Sequence changes in a nanobody designed against 40S ribosomal protein S12

Target, 40S ribosomal protein S12 from Piroplasmida: MAEDGSPEVINYMDEDEHVTDLSTAIQKVLLFSLSHGGLVRGLHEVAKALDSKTAQVCFLSKGCSEPAYVKLVQALCKEHSIPLIETDVDSKTLGQWSGLCKYDIEGKPRKIVGATSVAVKDFGEESEALVFLQKHISKLKK

Starting binder, a 112-residue nanobody (VHH): EVQLVESGGGLVQAGGSLRLSCVASGISIEDHLLAWYRQPPGNERDWVATIVGGYTAYADSVKGRFTVSRDNAKNTLYLQMNSLEPEDTATYYCWDYEKKIWGQGTLVTVSS

Modelled complex:
């Protein structure tokens, strides 16, 4: 019986931090989703998850200068009623939080591949961060 | 040598149709995110439409009138423009996200 060998690029986050803002909630939600194999990264892969309605939420970096992709993501989320959270987190940081980086021996990021958007199919474990995020999402609906 | 070449622009009366083509050479556009932009005279370049895989999106000003499509066998991106209005007058550009390259543009003039 073989163990699944998932990619090893995992964002580190101090578990002792309380969730007091949206950015921290996003970071923790991405960590848990990545750990459960429920995180979708990549231009085509995100579009597919949105169109098939398998994504529960999508995060989009406001720092993106690529209107072509930003508009596609916005349209797909609207069409399929998927919550879209446009965040001030830049694409490099979003990529780092989504496991798109390599780390040096001190545990600091060495190479970061940016992500303009990421989608969550499976949140993994319930957490204070997920509760915070879900409250934020319900406010967007109002 | 990697190039995108637009064609199909011209003068057309309001209410008319045109089909723009963007032929890629030196690369395969299969699986690429591709887009059409336009630059009206004296204005900034505006997004028109995006296609990646089977997924498309359009600017509100062209939705329902314009259709973006792709023929991978011909390595060509298309923009079908129907019910043209004078406000559609612009130089139209195709853009490949993966290679970060633009075509040279094709001028569309819509007269009233």
């Amino acid at each position: 019986m073989a163990e699944d060998g998932s990619p090893e690029v995992i964002n580190y986050m101090d578990e002792d931090e309380h969730v007091t803002d949206l950015s921290t909630a996003i970071q923790k939600v991405l960590l848990f989703s990545l750990s459960h194999g429920g995180l979708v990264r990549g231009l085509h892969e995100v579009a597919k998850a949105l169109d098939s309605k398998t994504a529960q939420v999508c995060f989009l970096s406001k720092g993106c200068s690529e209107p072509a992709y930003v508009k596609l993501v916005q349209a797909l989320c609207k069409e399929h009623s998927i919550p879209l959270i446009e965040t001030d987190v830049d694409s490099k940081t979003l990529g780092q939080w989504s496991g798109l980086c390599k780390y040096d021996i001190e545990g600091k990021p060495r190479k970061i591949v940016g992500a303009t958007s990421v989608a969550v199919k499976d949140f993994g474990e319930e957490s204070e961060a997920l509760v915070f995020l879900q409250k934020h999402i319900s406010k967007l609906k109002k | 040598e990697v190039q995108l070449v637009e064609s199909g622009g011209g003068l057309v009366q309001a209410g008319g149709s045109l089909r723009l083509s963007c032929v890629a050479s030196g690369i395969s556009i299969e699986d690429h995110l591709l887009a059409w932009y336009r630059q009206p005279p004296g204005n900034e370049r505006d997004w028109v439409a995006t296609i990646v895989g089977g997924y498309t999106a359009y600017a509100d000003s062209v939705k329902g009138r314009f259709t973006v499509s792709r023929d991978n066998a011909k390595n060509t991106l298309y923009l079908q423009m129907n019910s043209l209005e004078p406000e559609d007058t612009a130089t139209y550009y195709c853009w490949d996200y993966e290679k970060k390259i633009w075509g040279q543009g094709t001028l569309v003039t819509v007269s009233s």

The site spans two helical stretches of the target, Leu43 to Asp51 and Pro67 to Leu76, along with the loop residue Glu66. It combines nonpolar side chains, including Leu43, Ala68 and Leu72, with the charged Lys48, Asp51 and Glu66. The starting binder meets it with all three complementarity-determining regions (CDRs) and with framework residues Tyr37 and Trp47. All substitutions are in the binder, and numbering is sequential along each chain, not by an antibody scheme. The structures and the effect of every change are computational predictions, not measurements.

(1) A35W/W95Y alters binder Ala35 in CDR1, which grazes target Ala68, and Trp95 in CDR3, which rests against target Glu66 and Ala68. With this pair, the binder is expected to bind far less tightly than the starting design. No reliable complex emerges. Crowding by the large indole at position 35 is a possible cause.

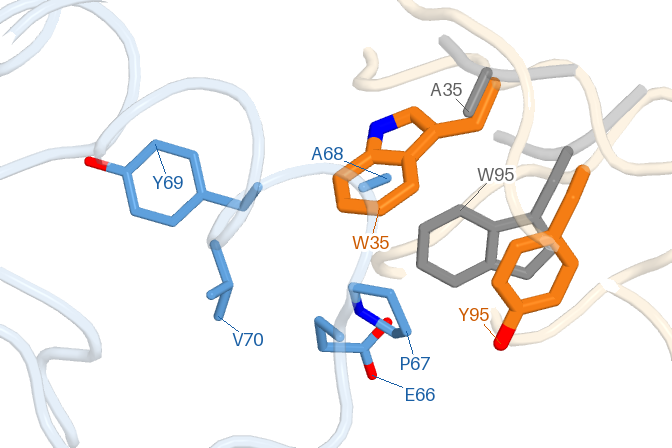
A35W/W95Y overlaid on the earlier pose near target Glu66, Ala68 and Tyr69, with old side chains gray, new ones orange and target residues blue. Only one of the repeated predictions is pictured each time, with dashes for its possible hydrogen bonds; the text follows the consensus of the predictions, so the two can differ.

(2) G54S/Y55R/Y97H/K100E changes CDR2 and CDR3. Binder Tyr55 lies against target Ala47, Lys48 and Asp51, and Tyr97 against target Leu43 and Glu66; binder Lys100 brushes Glu66, and Gly54 has no consistent partner. Predicted binding improves, and this variant becomes the best design so far. Arg55 keeps the tyrosine's contacts while adding a salt bridge to Asp51 and a hydrogen bond to the Ala47 backbone. His97 stays on Leu43 and hydrogen-bonds to Glu66, and binder Tyr37 gains contact with target Pro67. Ser54 and Glu100 make no lasting contact. Better pairing with the target's acidic groups may explain the gain, although no substitution is isolated.

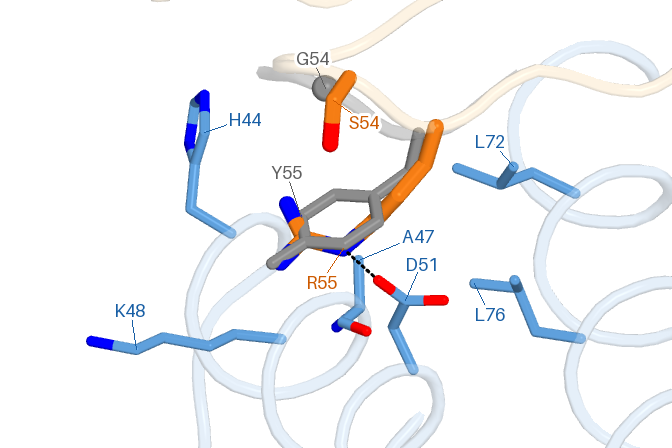
Y55R and G54S, with target Ala47, Lys48 and Asp51.

(3) L33T/A35G/T56A/H97L replaces binder Leu33 in CDR1, now against target Leu43 and Tyr69, and His97, the partner of target Leu43 and Glu66. Binder Ala35 and Thr56 (CDR2) only skim target Ala68 and Leu72, respectively. The computed verdict is greatly reduced binding. The binder cannot be placed with confidence, perhaps because it gives up both nonpolar bulk in CDR1 and a hydrogen bond.

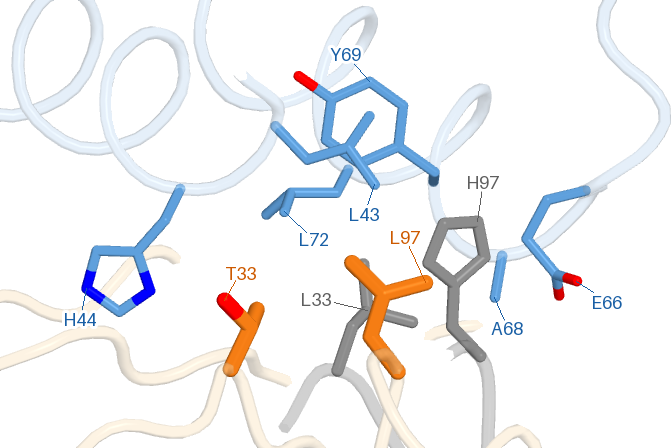
L33T and H97L, with target Leu43, Glu66 and Tyr69.

(4) D31L/T50N/T56V/A57V involves binder Asp31 in CDR1, which makes a backbone hydrogen bond to target His44, and three CDR2 residues. Of these, Thr50 hydrogen-bonds to the backbone of target Ala68 and touches Ala68 and Leu72, while Ala57 sits on Leu72 and Thr56 hardly reaches it. This variant is predicted to bind much less tightly than the best design so far. No dependable pose results; a disturbed fit around Leu72 is one plausible reason.

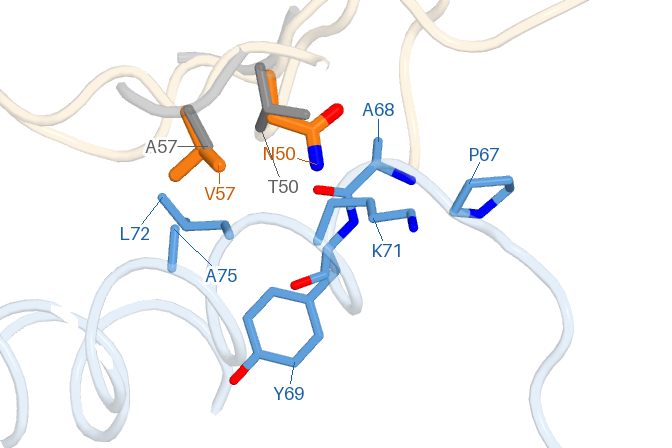
A57V and T50N overlaid on the earlier pose, near target Ala68, Lys71 and Leu72.

(5) T56L/W95Y changes binder Thr56, at the edge of target Leu72, and Trp95, against target Glu66 and Ala68. The pair appears to leave predicted affinity far lower, with no well-defined complex. W95Y also occurs in variant 1, which suggests that the indole matters, but neither variant tests it alone.

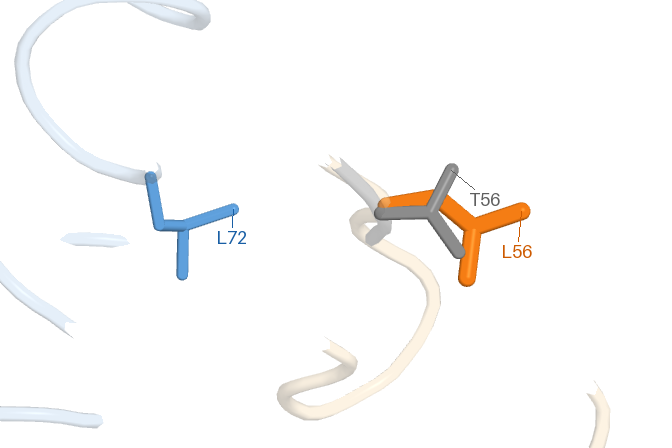
T56L overlaid on the earlier pose, beside target Leu72.

(6) R55W replaces the binder arginine that contacts target Ala47, Lys48 and Asp51, with a hydrogen bond to the Ala47 backbone and a salt bridge to Asp51. With R55W, the binder is expected to bind about as tightly, and Arg55 is retained. Tryptophan covers the same residues and hydrogen-bonds to Asp51. A broad surface with a neutral donor can apparently stand in for the charge.

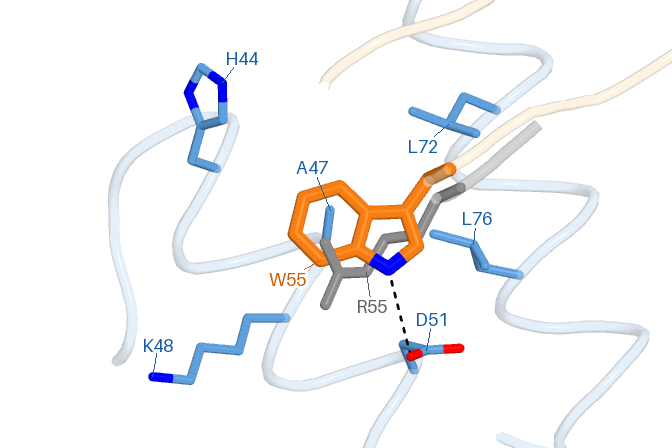
R55W, with target Ala47, Lys48 and Asp51.

(7) L33R/A35I/R55Y/A57K changes binder Leu33 (on target Leu43 and Tyr69), Ala35 (near target Ala68), Arg55 (paired with target Asp51) and Ala57 (on target Leu72). Relative to the best design so far, modelled binding deteriorates sharply. No credible pose remains. Placing charges at positions 33 and 57 may be costly, since they would shed water to face nonpolar side chains.

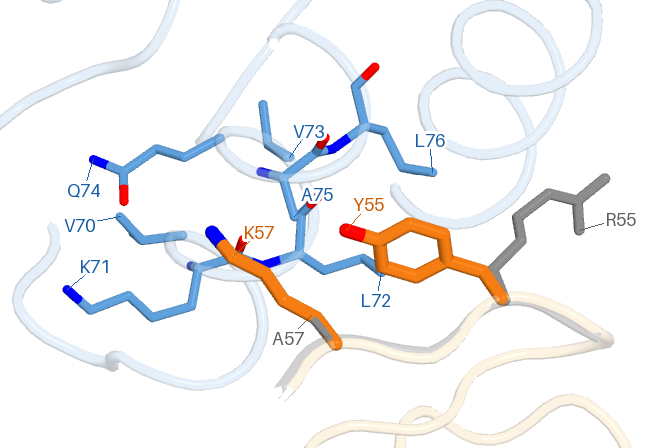
R55Y and A57K overlaid on the earlier pose, near target Leu72, Ala75 and Leu76.

(8) V52F enlarges binder Val52 in CDR2, which touches target His44 and Leu72. The predicted verdict is improved binding, and the substitution is carried forward. Phe52 keeps both contacts and also reaches target Leu43 and Ala47, while binder Arg55 loses contact with target Lys48. The larger side chain probably fills more of the nonpolar space between the two helices.

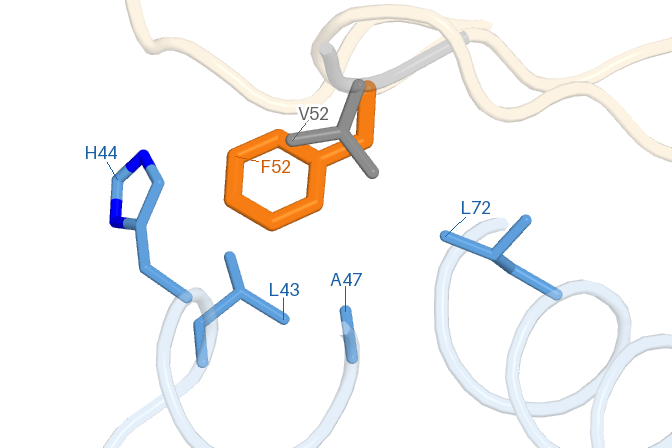
V52F, with target Leu43, His44, Ala47 and Leu72.

(9) T50V/A57K replaces binder Thr50 and Ala57, both against target Leu72, with Thr50 also hydrogen-bonded to the target Ala68 backbone. The variant is computed to bind far more weakly than the best design so far, and its placement is uncertain. Valine has threonine's shape but no hydroxyl, and lysine brings length and charge to a nonpolar contact; either could be responsible.

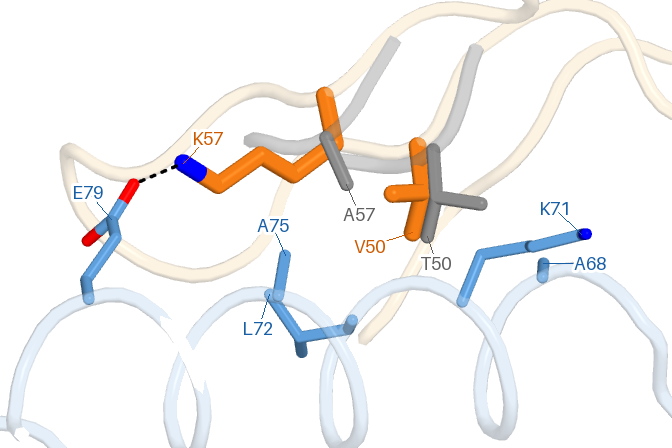
A57K and T50V, with target Ala68, Leu72 and Ala75.

(10) L33Y/T50S/F52L/W95F alters binder Leu33 (on target Leu43, Ala68 and Tyr69), Thr50 (on target Ala68 and Leu72), Phe52 (between the target helices) and Trp95 (now hydrogen-bonded to target Glu66). These changes seem to leave computed affinity much lower. Without a trustworthy pose, the contacts cannot show which is to blame.

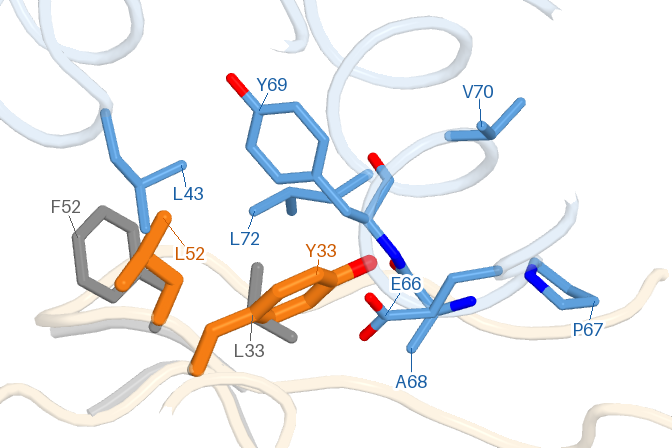
L33Y and F52L overlaid on the earlier pose, near target Leu43, Tyr69 and Leu72.

(11) L33F puts an aromatic ring in place of the binder leucine that meets target Leu43, Ala68 and Tyr69. With this substitution alone, the binder is expected to bind far less tightly. No convincing complex is obtained. Because phenylalanine is also hydrophobic, its size or flat shape is the likely problem.

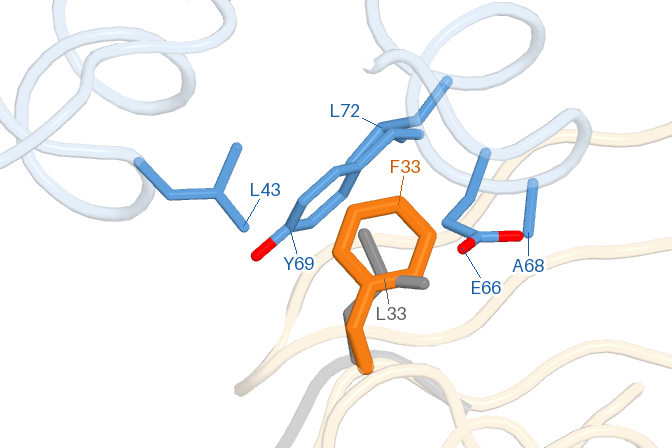
L33F, with target Leu43, Ala68 and Tyr69.

(12) L33G removes the same side chain from its place against target Leu43, Ala68 and Tyr69. Predicted binding deteriorates greatly, again without a reliable pose. Glycine presumably leaves a cavity and may loosen the backbone. Together with L33F, this suggests a close fit for leucine.

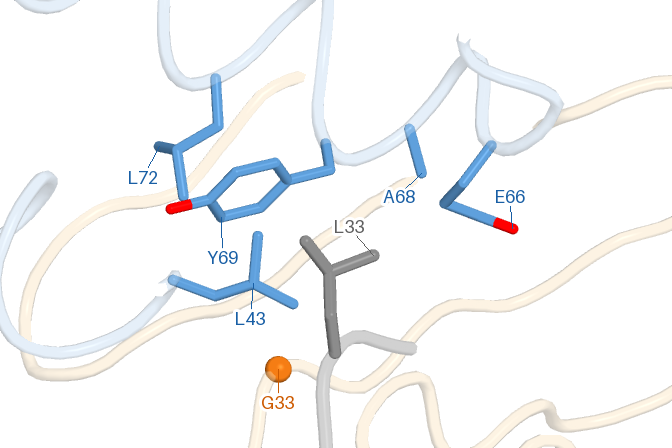
L33G, with target Leu43, Ala68 and Tyr69.

(13) F52L/R55M replaces binder Phe52, on target Leu43, His44, Ala47 and Leu72, and binder Arg55, which now touches target Ala47 and Leu76 and forms the Asp51 salt bridge. The modelled verdict is improved binding, and both substitutions are kept. Leu52 holds Leu43, His44 and Leu72, while Met55 lies along target Ala47, Lys48 and Asp51. The salt bridge thus seems dispensable. The two flexible, nonpolar side chains may fit better together, but their separate contributions are unknown.

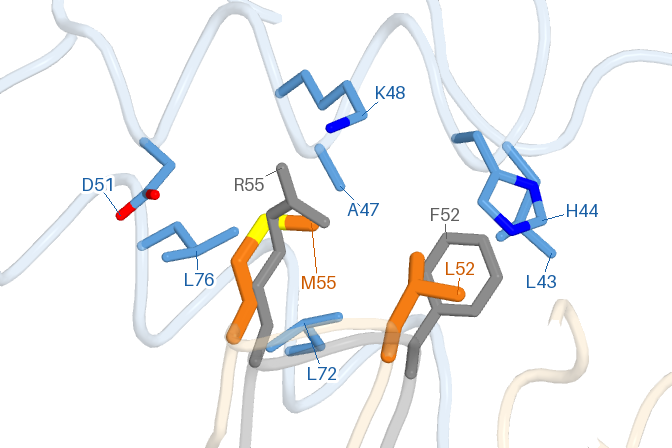
R55M and F52L, with target Leu43, Ala47, Lys48, Asp51 and Leu72.

(14) A35W enlarges the binder alanine that just reaches target Ala68. This variant is predicted to bind much less tightly than the best design so far, and it finds no clear position on the target. A light contact need not imply spare room: the indole probably clashes with the target or with neighboring binder residues.

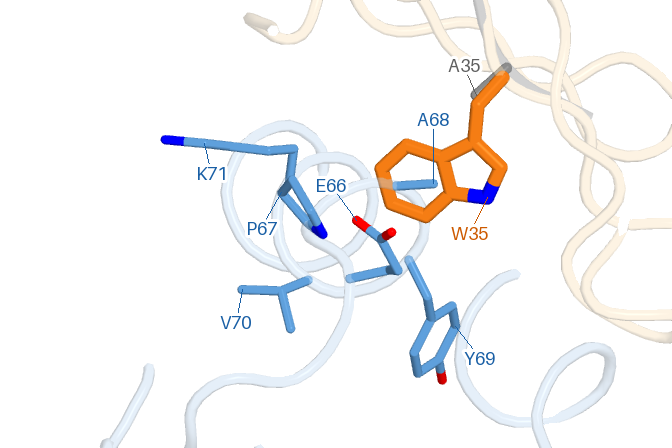
A35W overlaid on the earlier pose, near target Pro67, Ala68 and Tyr69.

(15) M55Y/A57I changes binder Met55, along target Ala47, Lys48 and Asp51, and Ala57, on target Leu72. It would seem that the pair leaves predicted affinity far lower. Tyr55 touches Ala47 and hydrogen-bonds to Asp51 but misses Lys48. Ile57 contacts target Leu72 and Ala75, while binder Thr50 loses Leu72. Since position 55 accepts an aromatic ring in variant 6, the bulkier Ile57 may be wedging CDR2 away, though it is not tested alone.

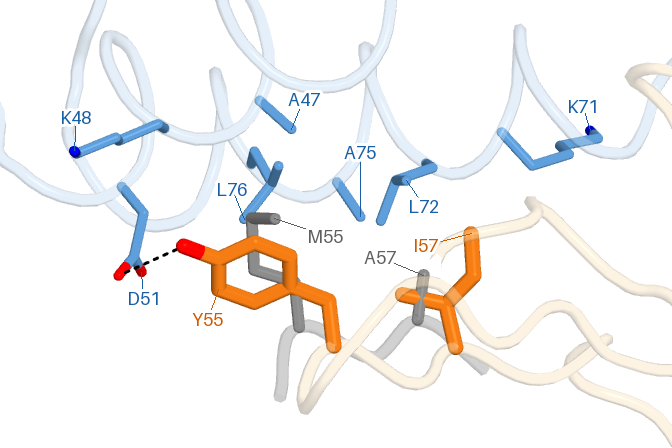
M55Y/A57I, with target Ala47, Asp51, Leu72 and Ala75.

(16) D31R/L33I/T50I/L52N replaces binder Asp31 and Thr50, hydrogen-bonded to target His44 and Ala68 respectively, and binder Leu33 and Leu52, which both touch target Leu43. With these substitutions, the binder is expected to bind far less tightly. It adopts a different pose, with Arg31 on target Tyr103, Ile33 on target Leu34 and Gly99, Ile50 on target Leu31, and Asn52 hydrogen-bonded to the target Gln96 backbone. The move probably reflects a lost fit at the original site.

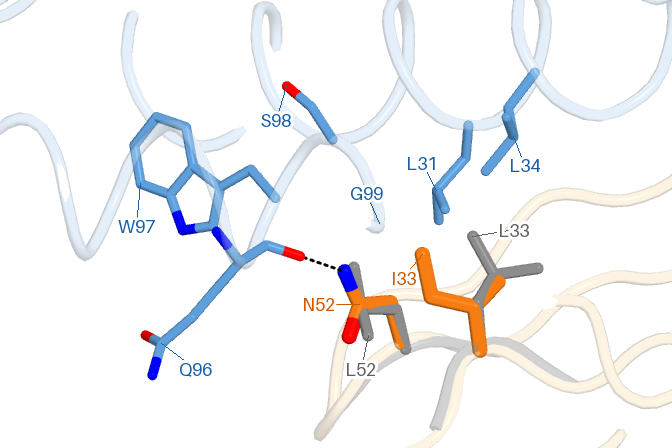
L33I and L52N, with the old binder overlaid on the new pose, near target Leu31, Leu34, Gln96 and Gly99.

(17) D31L/A35M/T50M/T56I changes binder Asp31 and Thr50, the hydrogen-bond partners of target His44 and Ala68, along with binder Ala35 and Thr56, which lightly touch target Ala68 and Leu72. Relative to the best design so far, computed binding falls steeply. The complex is poorly defined, possibly because the methionines crowd Ala68 and the Thr50 hydroxyl is gone.

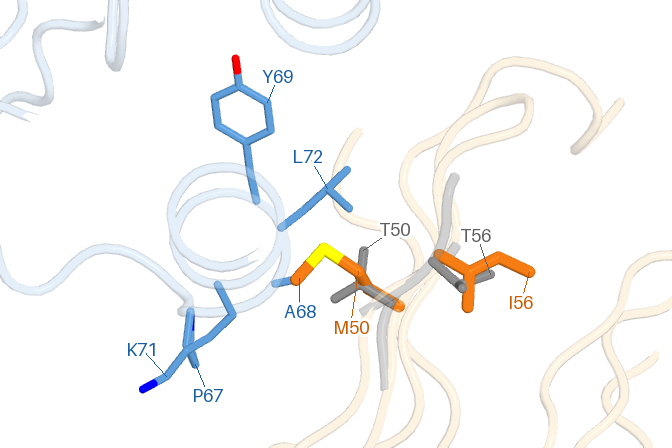
T50M and T56I overlaid on the earlier pose, near target Ala68 and Leu72.

The best design overall is variant 13, which differs from the start by V52L/G54S/Y55M/Y97H/K100E. It is predicted to bind far better than the starting design, and its modelled interface carries moderate confidence.

Final sequence: EVQLVESGGGLVQAGGSLRLSCVASGISIEDHLLAWYRQPPGNERDWVATILGSMTAYADSVKGRFTVSRDNAKNTLYLQMNSLEPEDTATYYCWDHEKEIWGQGTLVTVSS

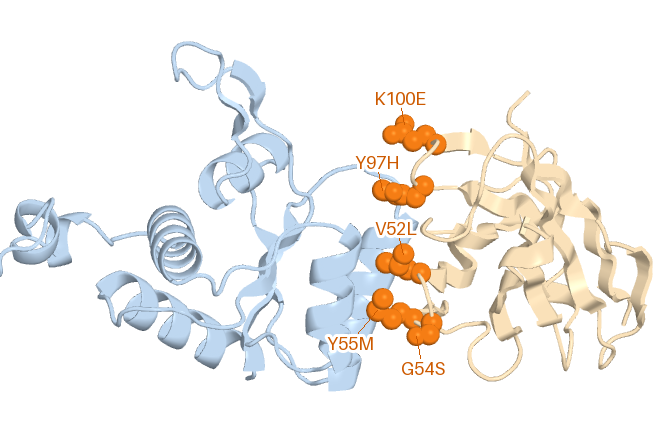
The whole final complex, with the target pale blue, the binder pale orange and the side chains that differ from the start as orange spheres.

The predictions favor a binder that covers target Leu43, Ala68, Tyr69 and Leu72 with closely fitting, mostly nonpolar side chains. Binder position 33 prefers leucine to either phenylalanine or glycine. Position 52 benefits from a hydrophobic residue larger than valine. Position 55 accepts varied large side chains along target Ala47 to Asp51 and needs no charge; Met55 with Leu52 is the best pairing seen.

The rest of the modelled interface rests on binder Thr50 and Tyr37, which hydrogen-bond to the target Ala68 backbone, Asp31 at target His44, Trp47 on target Pro67 and Lys71, Ala57 on target Leu72, and Trp95 and Tyr37 at target Glu66. The predictions favor keeping Thr50, Ala57 and Trp95, although each is changed only alongside other residues. They disfavor tryptophan at position 35 and, less conclusively, other bulky residues there or added bulk or charge at position 57.